# A minibinder against a bacterial SCP2 domain

A tryptophan on one helix of the target, a bacterial SCP2 domain-containing protein, is the most distinctive residue of this site. Aliphatic side chains and several arginines surround it, and a 73-residue minibinder faces it with its second and third helices. All structures and outcomes here are computed predictions, with no laboratory measurement behind them.

Target sequence: MSAMSLLFPSAEWARAFREQINASSAYRESAGDWRAGPICFVIRFGEEKTYLRLDLHQGECRAADVVTPQEGEGAPFLISAEYEDWKRLLHGQLDPVRAIWMGKLRVRGDLSLLLRYMRAAQALLACAARVPTRFRDES

Starting binder: SLKELLRRIIRRLRRMKNEEAEGLVPVLEAGLEVLEEREERGEEEEESEEGERPRRLSREAAAIAYQYLKDNQ

Here is the predicted structure of the unmutated complex.
């Protein structure tokens, strides 16, 4: 679609995502007191899983990368969904809070804490939506 | 009912007009919307995990918000 688009998910995409997060005042304002550790997103495509981990700390993303399953499974928060649901989230076609209620996003970790930060989660998703993105099913 | 409880909590949160309350309202509204959509499809009383999940999570979210209101009265 775009000549400069980045494949979702990929290490290059993760680094661009980090850049967007660190440039976002909306994210920083809503997540300024986050100290609960890294969040790992799990993207399922058939039998394949990609672990994309963000080292979020006090309104900043200190690192973002595709990690091994062992590294990803060790994070205090794992948020898992099918590839198509992640695509809908990134296109603004699925709200993250509704996705949790519907079971399309599955959370491992302290859900009570995560729900208190849903405004931050929506700002984070807005950051992801600003990454020029190419999806596998788009030529 | 759970939907009535959610509506009452949302009204109280909106009257507070602060950042924490603003953050909780969308969570409760999403729960309410999912419950209402399932009712429209006749799935409100479904006992499967798919039917129980929205009710369970909505009760958890309501408890979080209720405790917040109690702590900030």
């Amino acid at each position: 679609m775009s000549a400069m688009s980045l494949l979702f998910p990929s290490a290059e995409w993760a680094r661009a995502f980090r850049e967007q997060i660190n440039a976002s005042s909306a994210y920083r304002e809503s997540a300024g007191d986050w100290r609960a550790g890294p969040i790992c997103f799990v993207i399922r495509f058939g039998e394949e899983k990609t672990y994309l981990r963000l080292d979020l700390h006090q309104g900043e993303c200190r690192a973002a990368d595709v990690v091994t399953p062992q590294e990803g499974e060790g994070a205090p928060f794992l948020i898992s969904a099918e590839y198509e649901d992640w695509k809908r989230l990134l296109h603004g076609q699925l709200d993250p809070v509704r996705a949790i209620w519907m079971g399309k996003l599955r959370v491992r970790g302290d859900l009570s804490l995560l729900l208190r930060y849903m405004r931050a989660a929506q700002a984070l998703l807005a950051c992801a939506a600003r990454v020029p993105t190419r999806f596998r099913d788009e030529s | 009912s759970l939907k009535e409880l959610l509506r009452r909590i949302i009204r109280r949160l909106r009257r507070m007009k602060n950042e924490e309350a603003e953050g909780l309202v969308p969570v409760l509204e999403a729960g309410l919307e999912v419950l209402e959509e399932r009712e429209e499809r006749g799935e409100e009383e479904e006992e499967s995990e798919e039917g129980e999940r929205p009710r369970r999570l909505s009760r958890e979210a309501a408890a979080i918000a209720y405790q917040y209101l109690k702590d900030n009265q």

Each candidate makes a swap in the template, meaning the best design so far. Residues numbered up to 73 belong to the binder here, and higher numbers to the target.

## Contacts along helices 2 and 3

The first candidate, G23I, adds a side chain on helix 2, where Gly23 only grazes the target's Arg119. The variant shows essentially unchanged predicted binding. Ile23 rests against Arg116, but the contact appears to add little, and the template stays.

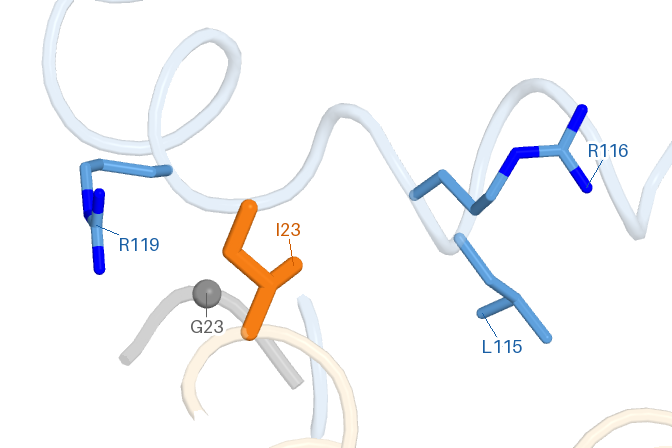
G23I near target Leu115, Arg116 and Arg119, with the old residue in gray, the new one in orange and the target's residues in blue. Each close-up shows one of several predicted models, with close polar atoms joined by dashes; some don't hold up in repeat predictions, and the text doesn't count them.

On helix 3, L57R replaces a leucine lying against the target's Ile100 and Trp101. For this swap, predicted binding is lower. Arg57 keeps Trp101 and reaches Leu111 but leaves Ile100, while the binder's Ser58 loses its hydrogen bond to Trp101. A charge probably suits this nonpolar patch poorly.

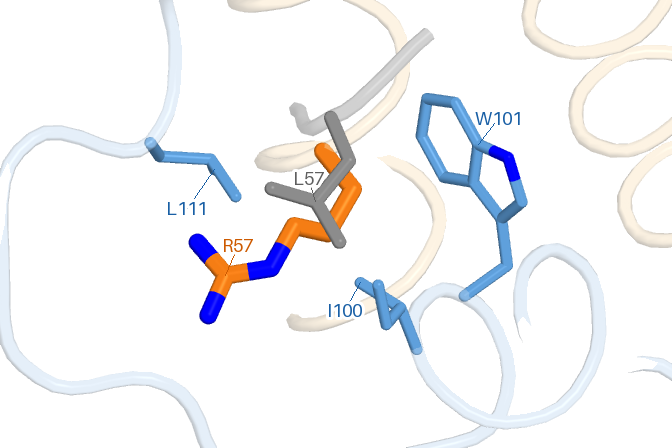
L57R with target Ile100, Trp101 and Leu111.

E20F puts a ring on helix 2 in place of a glutamate with no lasting target contact. The prediction: no real change in binding. Phe20 meets Arg116, and Ile64 gains Leu111 and Leu115, but losses elsewhere, including the Ser58 hydrogen bond, may offset this.

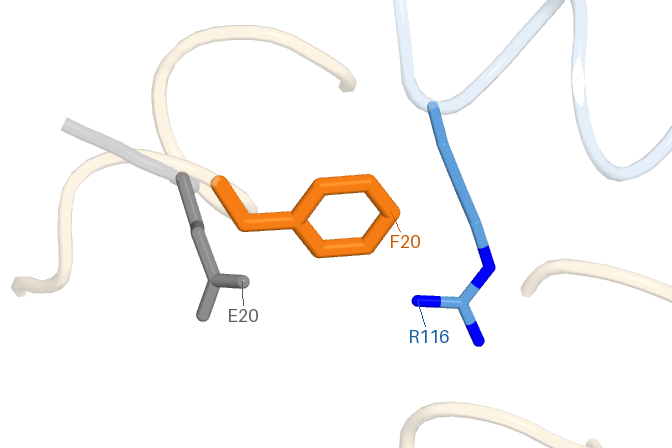
E20F beside target Arg116.

E33Q neutralizes a helix 2 glutamate that forms a salt bridge with the target's Arg98. As modelled, the candidate performs like the template. Gln33 hardly reaches the arginine, so this bridge seems dispensable, perhaps because the binder's Glu37 also pairs with Arg98.

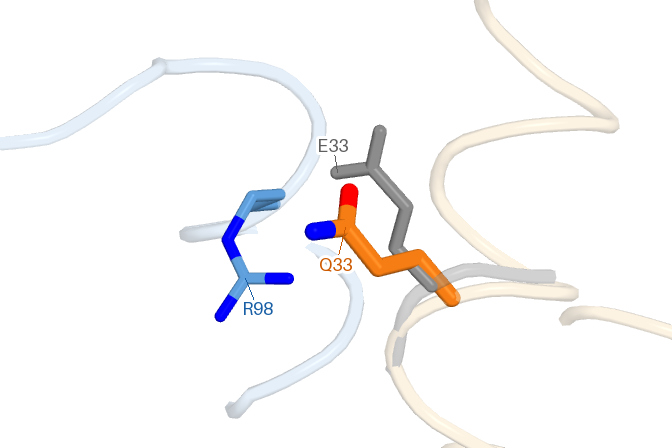
E33Q beside target Arg98.

## Helix 3 opposite Arg106

R53H replaces an arginine that hydrogen-bonds to the backbone of Ile100 and lies against Gly103 and the likewise positive Arg106. Relative to the template, predicted binding improves, and the swap is carried forward. His53 keeps those contacts, and Leu57 gains Leu111. Since histidine is mostly neutral, relief of charge repulsion is the likely reason.

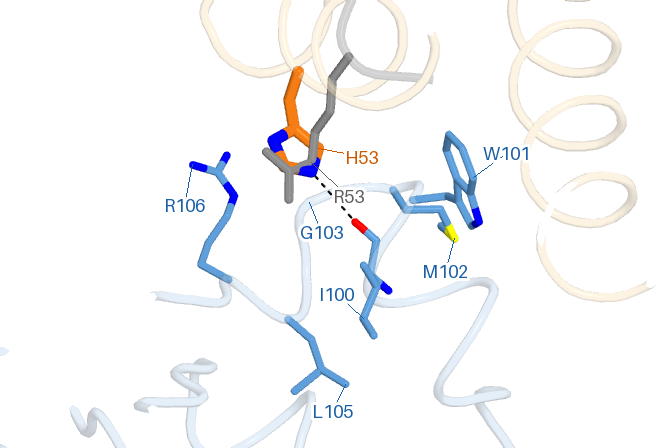
R53H with target Ile100, Trp101, Gly103 and Arg106.

A turn away, E49L removes a glutamate that leans on Arg106 and forms a salt bridge with it. The variant shows greatly reduced predicted binding. Leu49 finds no stable partner, and His53 parts from Gly103 and Arg106, suggesting that the charge pair holds this stretch of helix in place.

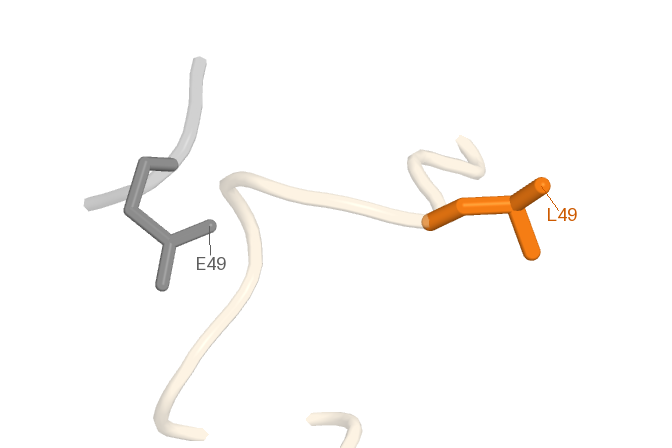
E49L, with the old binder overlaid on the new pose and no target residue near enough to draw.

## The surface around Trp101

V27M lengthens a helix 2 residue that touches Val97 and Met118 and makes a backbone hydrogen bond to Trp101. For this candidate, computed binding is lower. Met27 retains all of these and adds Leu115, so the contacts do not explain the decline.

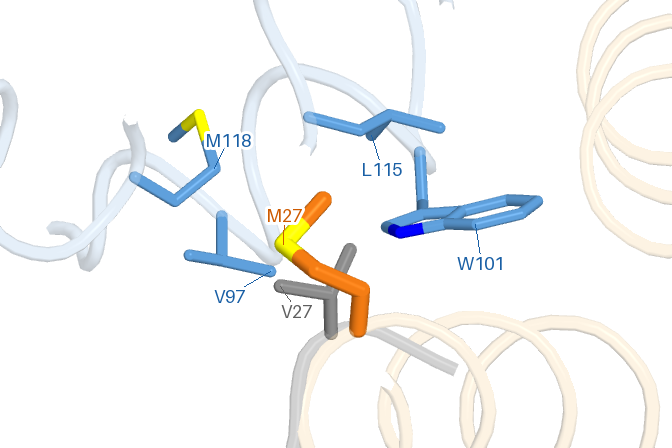
V27M among target Val97, Trp101, Leu115 and Met118.

L57Y places a tyrosine where leucine now nestles against Ile100, Trp101 and Leu111. The prediction: a much worse binder. Tyr57 has the same neighbours, but Glu49 loses its salt bridge, and His53 its hold on Ile100 and Gly103. The bulky ring plausibly displaces helix 3.

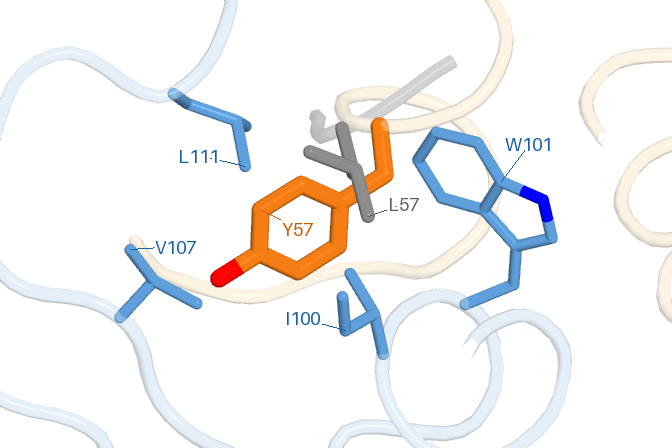
L57Y with target Ile100, Trp101, Val107 and Leu111.

P54I exchanges a helix 3 proline that only brushes Trp101. In the prediction, this candidate outperforms the template, and it becomes the new one. Ile54 settles against the tryptophan as Ser58 withdraws. The gain may come from nonpolar contact, from removing a proline that strains the helix, or from both.

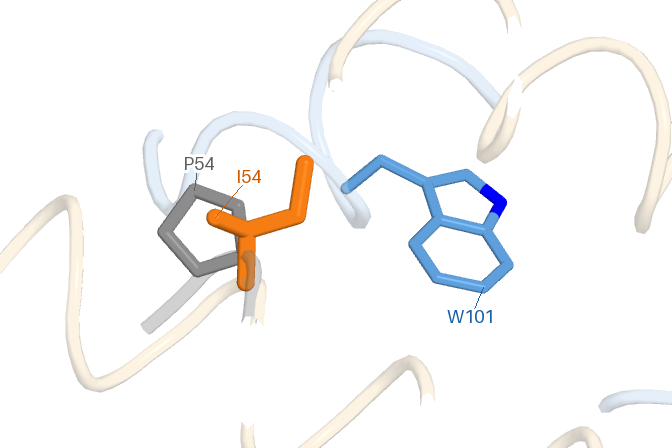
P54I beside target Trp101.

## The flanks near Arg116, Arg98 and Ser112

E20F returns on the new template, where Glu20 still has no regular partner on the target. Predicted binding persists about unchanged. Phe20 again meets Arg116, and the binder's Glu19 gains a salt bridge to Arg119, so extra contacts on this flank seem to count for little.

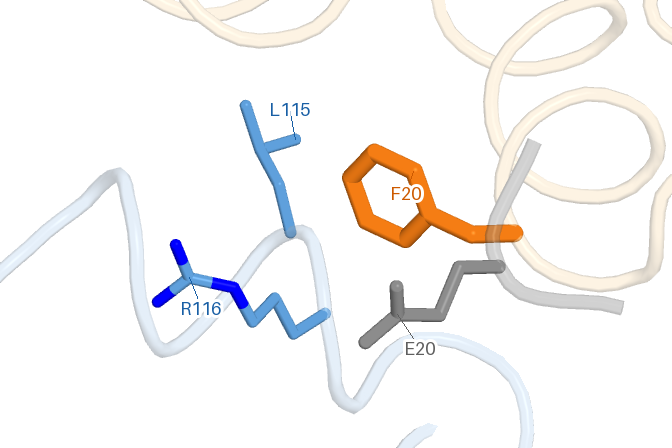
E20F near target Leu115 and Arg116.

E37S shortens the other helix 2 glutamate paired with Arg98. The variant shows reduced predicted binding. Ser37 makes no lasting contact, and Val34 separates from the target's Met102. Set beside E33Q, this suggests that Glu37 supplies the more important bridge, although the replacements differ in size.

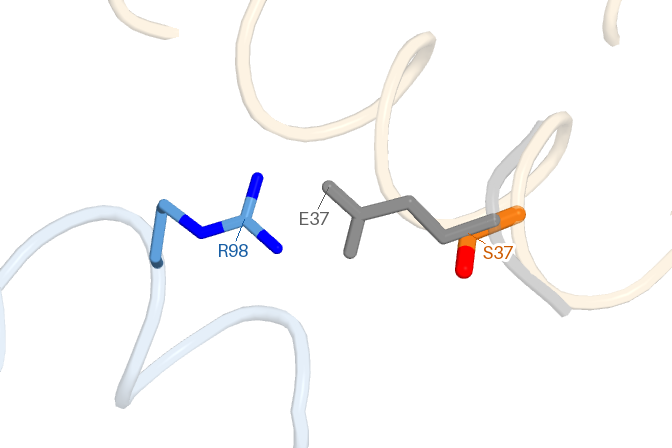
E37S beside target Arg98.

I64L changes the branching of a helix 3 side chain that spans Leu111, Ser112 and Leu115. For this swap, modelled binding is lower. Leu64 keeps only Ser112, while the binder's Leu24, Ile54 and Glu60 also lose contacts. Because the two residues are isomers, shape probably matters here beyond hydrophobicity.

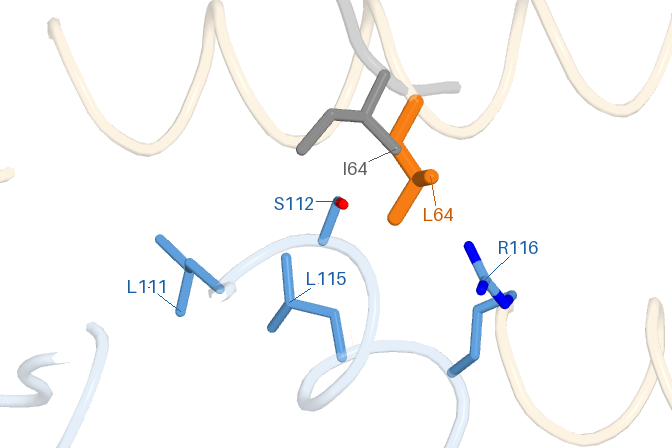
I64L with target Leu111, Ser112, Leu115 and Arg116.

## Along the target helix from Val97 to Met102

V27M is tried again, with Val27 now touching Met118 and still making its backbone hydrogen bond to Trp101. The prediction: a far worse binder. Met27 keeps the bond but trades Met118 for Leu115, and Ile54 leaves Trp101. Both methionine candidates suggest a space better suited to a short side chain.

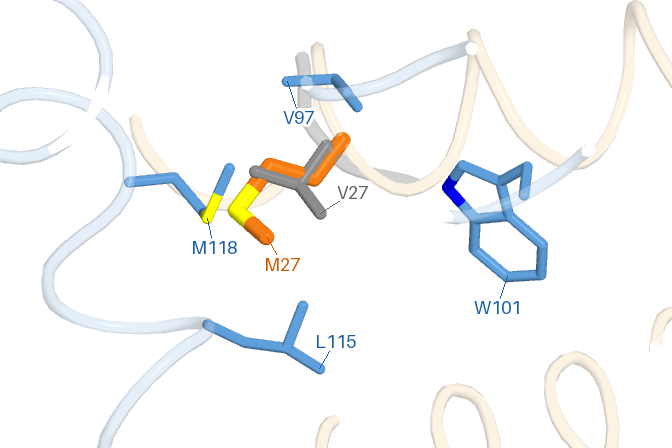
V27M with target Val97, Trp101, Leu115 and Met118.

G31L adds bulk on helix 2 where glycine scarcely meets Trp101. As computed, the candidate performs like the template and is not retained. Leu31 lies against the tryptophan, but Ile54 shifts to Met102 and His53 loses Ile100 and Gly103, so gains and losses may cancel.

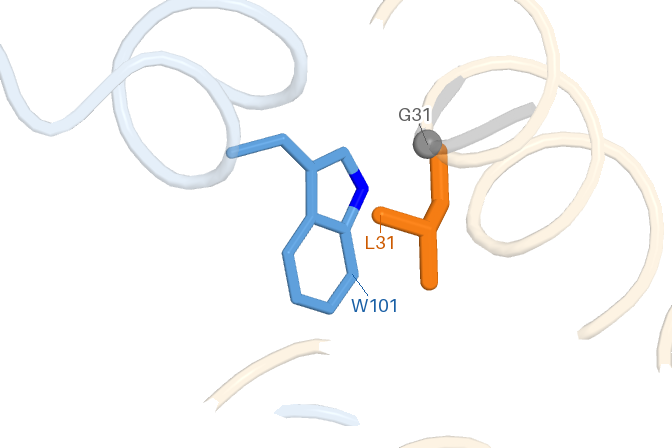
G31L beside target Trp101.

A30I enlarges the neighbouring alanine, which sits against Val97. Relative to the template, predicted binding holds steady, and alanine stays. Ile30 extends its contact to Arg98 and Trp101 while Ile54 leaves the tryptophan, apparently another even exchange.

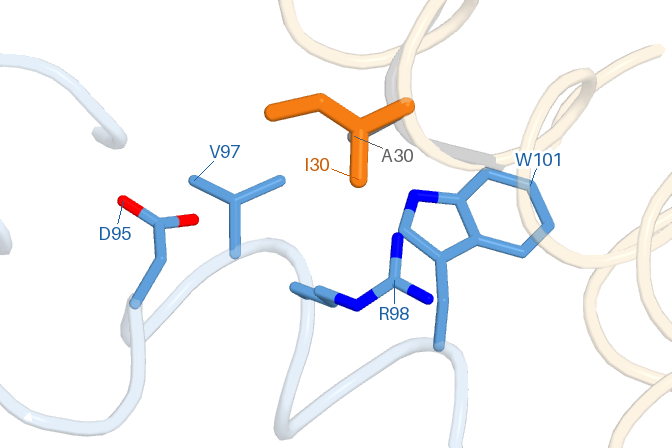
A30I with target Asp95, Val97, Arg98 and Trp101.

H53R restores arginine where histidine bonds to the Ile100 backbone and touches Gly103 and Arg106. The variant shows sharply reduced predicted binding. Arg53 hydrogen-bonds to the backbones of Ile100, Trp101 and Met102, yet it brings positive charge back beside Arg106, and the Glu49 salt bridge disappears. Electrostatics seems to outweigh the added bonds.

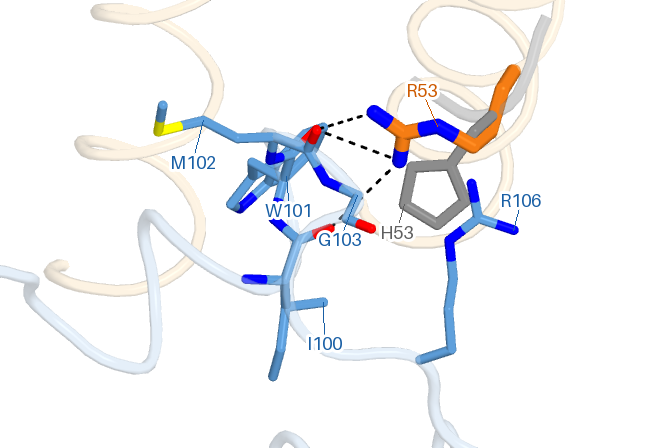
H53R with target Ile100, Trp101, Met102, Gly103 and Arg106.

A30F introduces an aromatic ring at the alanine facing Val97. For this swap, predicted binding is much lower. Phe30 lies on Arg98 instead, while Leu24 loses Leu115 and Ile54 loses Trp101. Since isoleucine is tolerated, the rigid ring probably exceeds the available room.

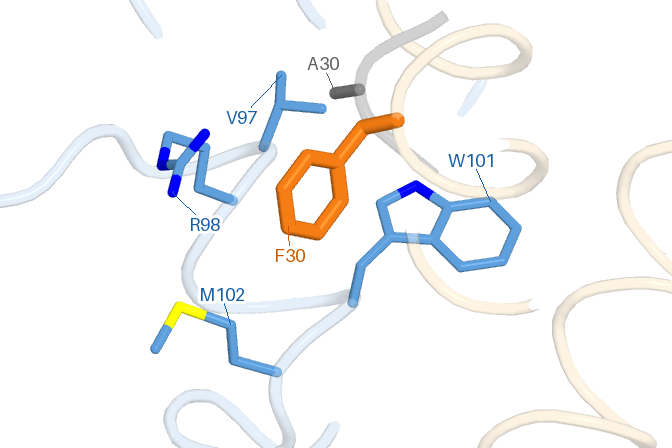
A30F with target Val97, Arg98, Trp101 and Met102.

S58N alters a helix 3 serine that now only skims Trp101. The prediction: no appreciable change in binding. Asn58 rests on the tryptophan and Ala61 gains Leu115, but Ala30, Ile54 and Glu60 lose contacts, which may balance the gains.

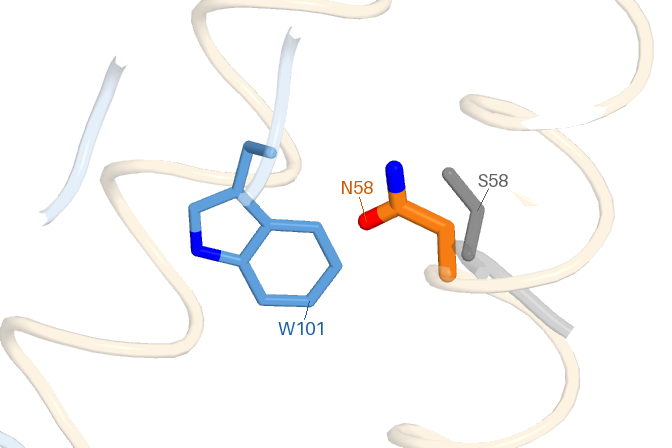
S58N beside target Trp101.

## The interface as a whole

The best design is R53H+P54I, which has a confidently modelled interface and is predicted to bind far better than the starting binder.

Final binder: SLKELLRRIIRRLRRMKNEEAEGLVPVLEAGLEVLEEREERGEEEEESEEGEHIRRLSREAAAIAYQYLKDNQ

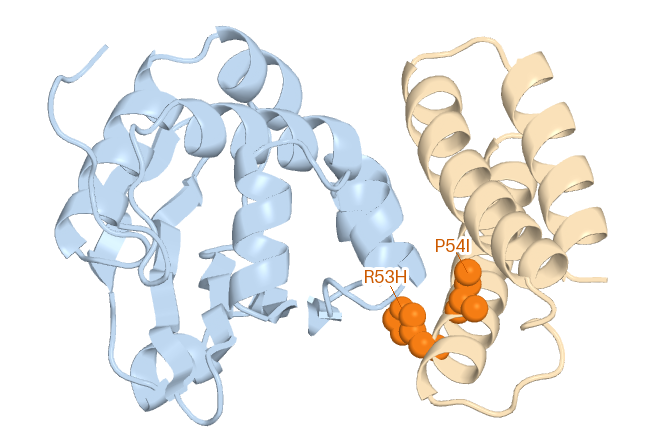
The final complex, with the target in pale blue, the binder in pale orange and the side chains changed by R53H+P54I as orange spheres.

The predictions favor closely fitted aliphatic side chains over the target's Trp101 and its nonpolar neighbours: valine at binder position 27, leucine at 57, and isoleucine at 54 and 64. Ile54 loses its tryptophan contact in several neutral candidates, so its benefit may lie partly in replacing proline. Position 30 accepts alanine or isoleucine. Around this core, the favored partners for the target's arginines are Glu49 for Arg106 and Glu37 for Arg98, with a mostly neutral histidine at 53 bonding to the Ile100 backbone.

The same predictions argue against arginine at 53 or 57, aromatic rings at 30 or 57, methionine at 27, leucine at 64, and removing Glu37 or Glu49. Added contact at 20, 23, 31 or 58 brings no expected gain, so matching shape and charge appears to matter more to this target than touching more of its surface.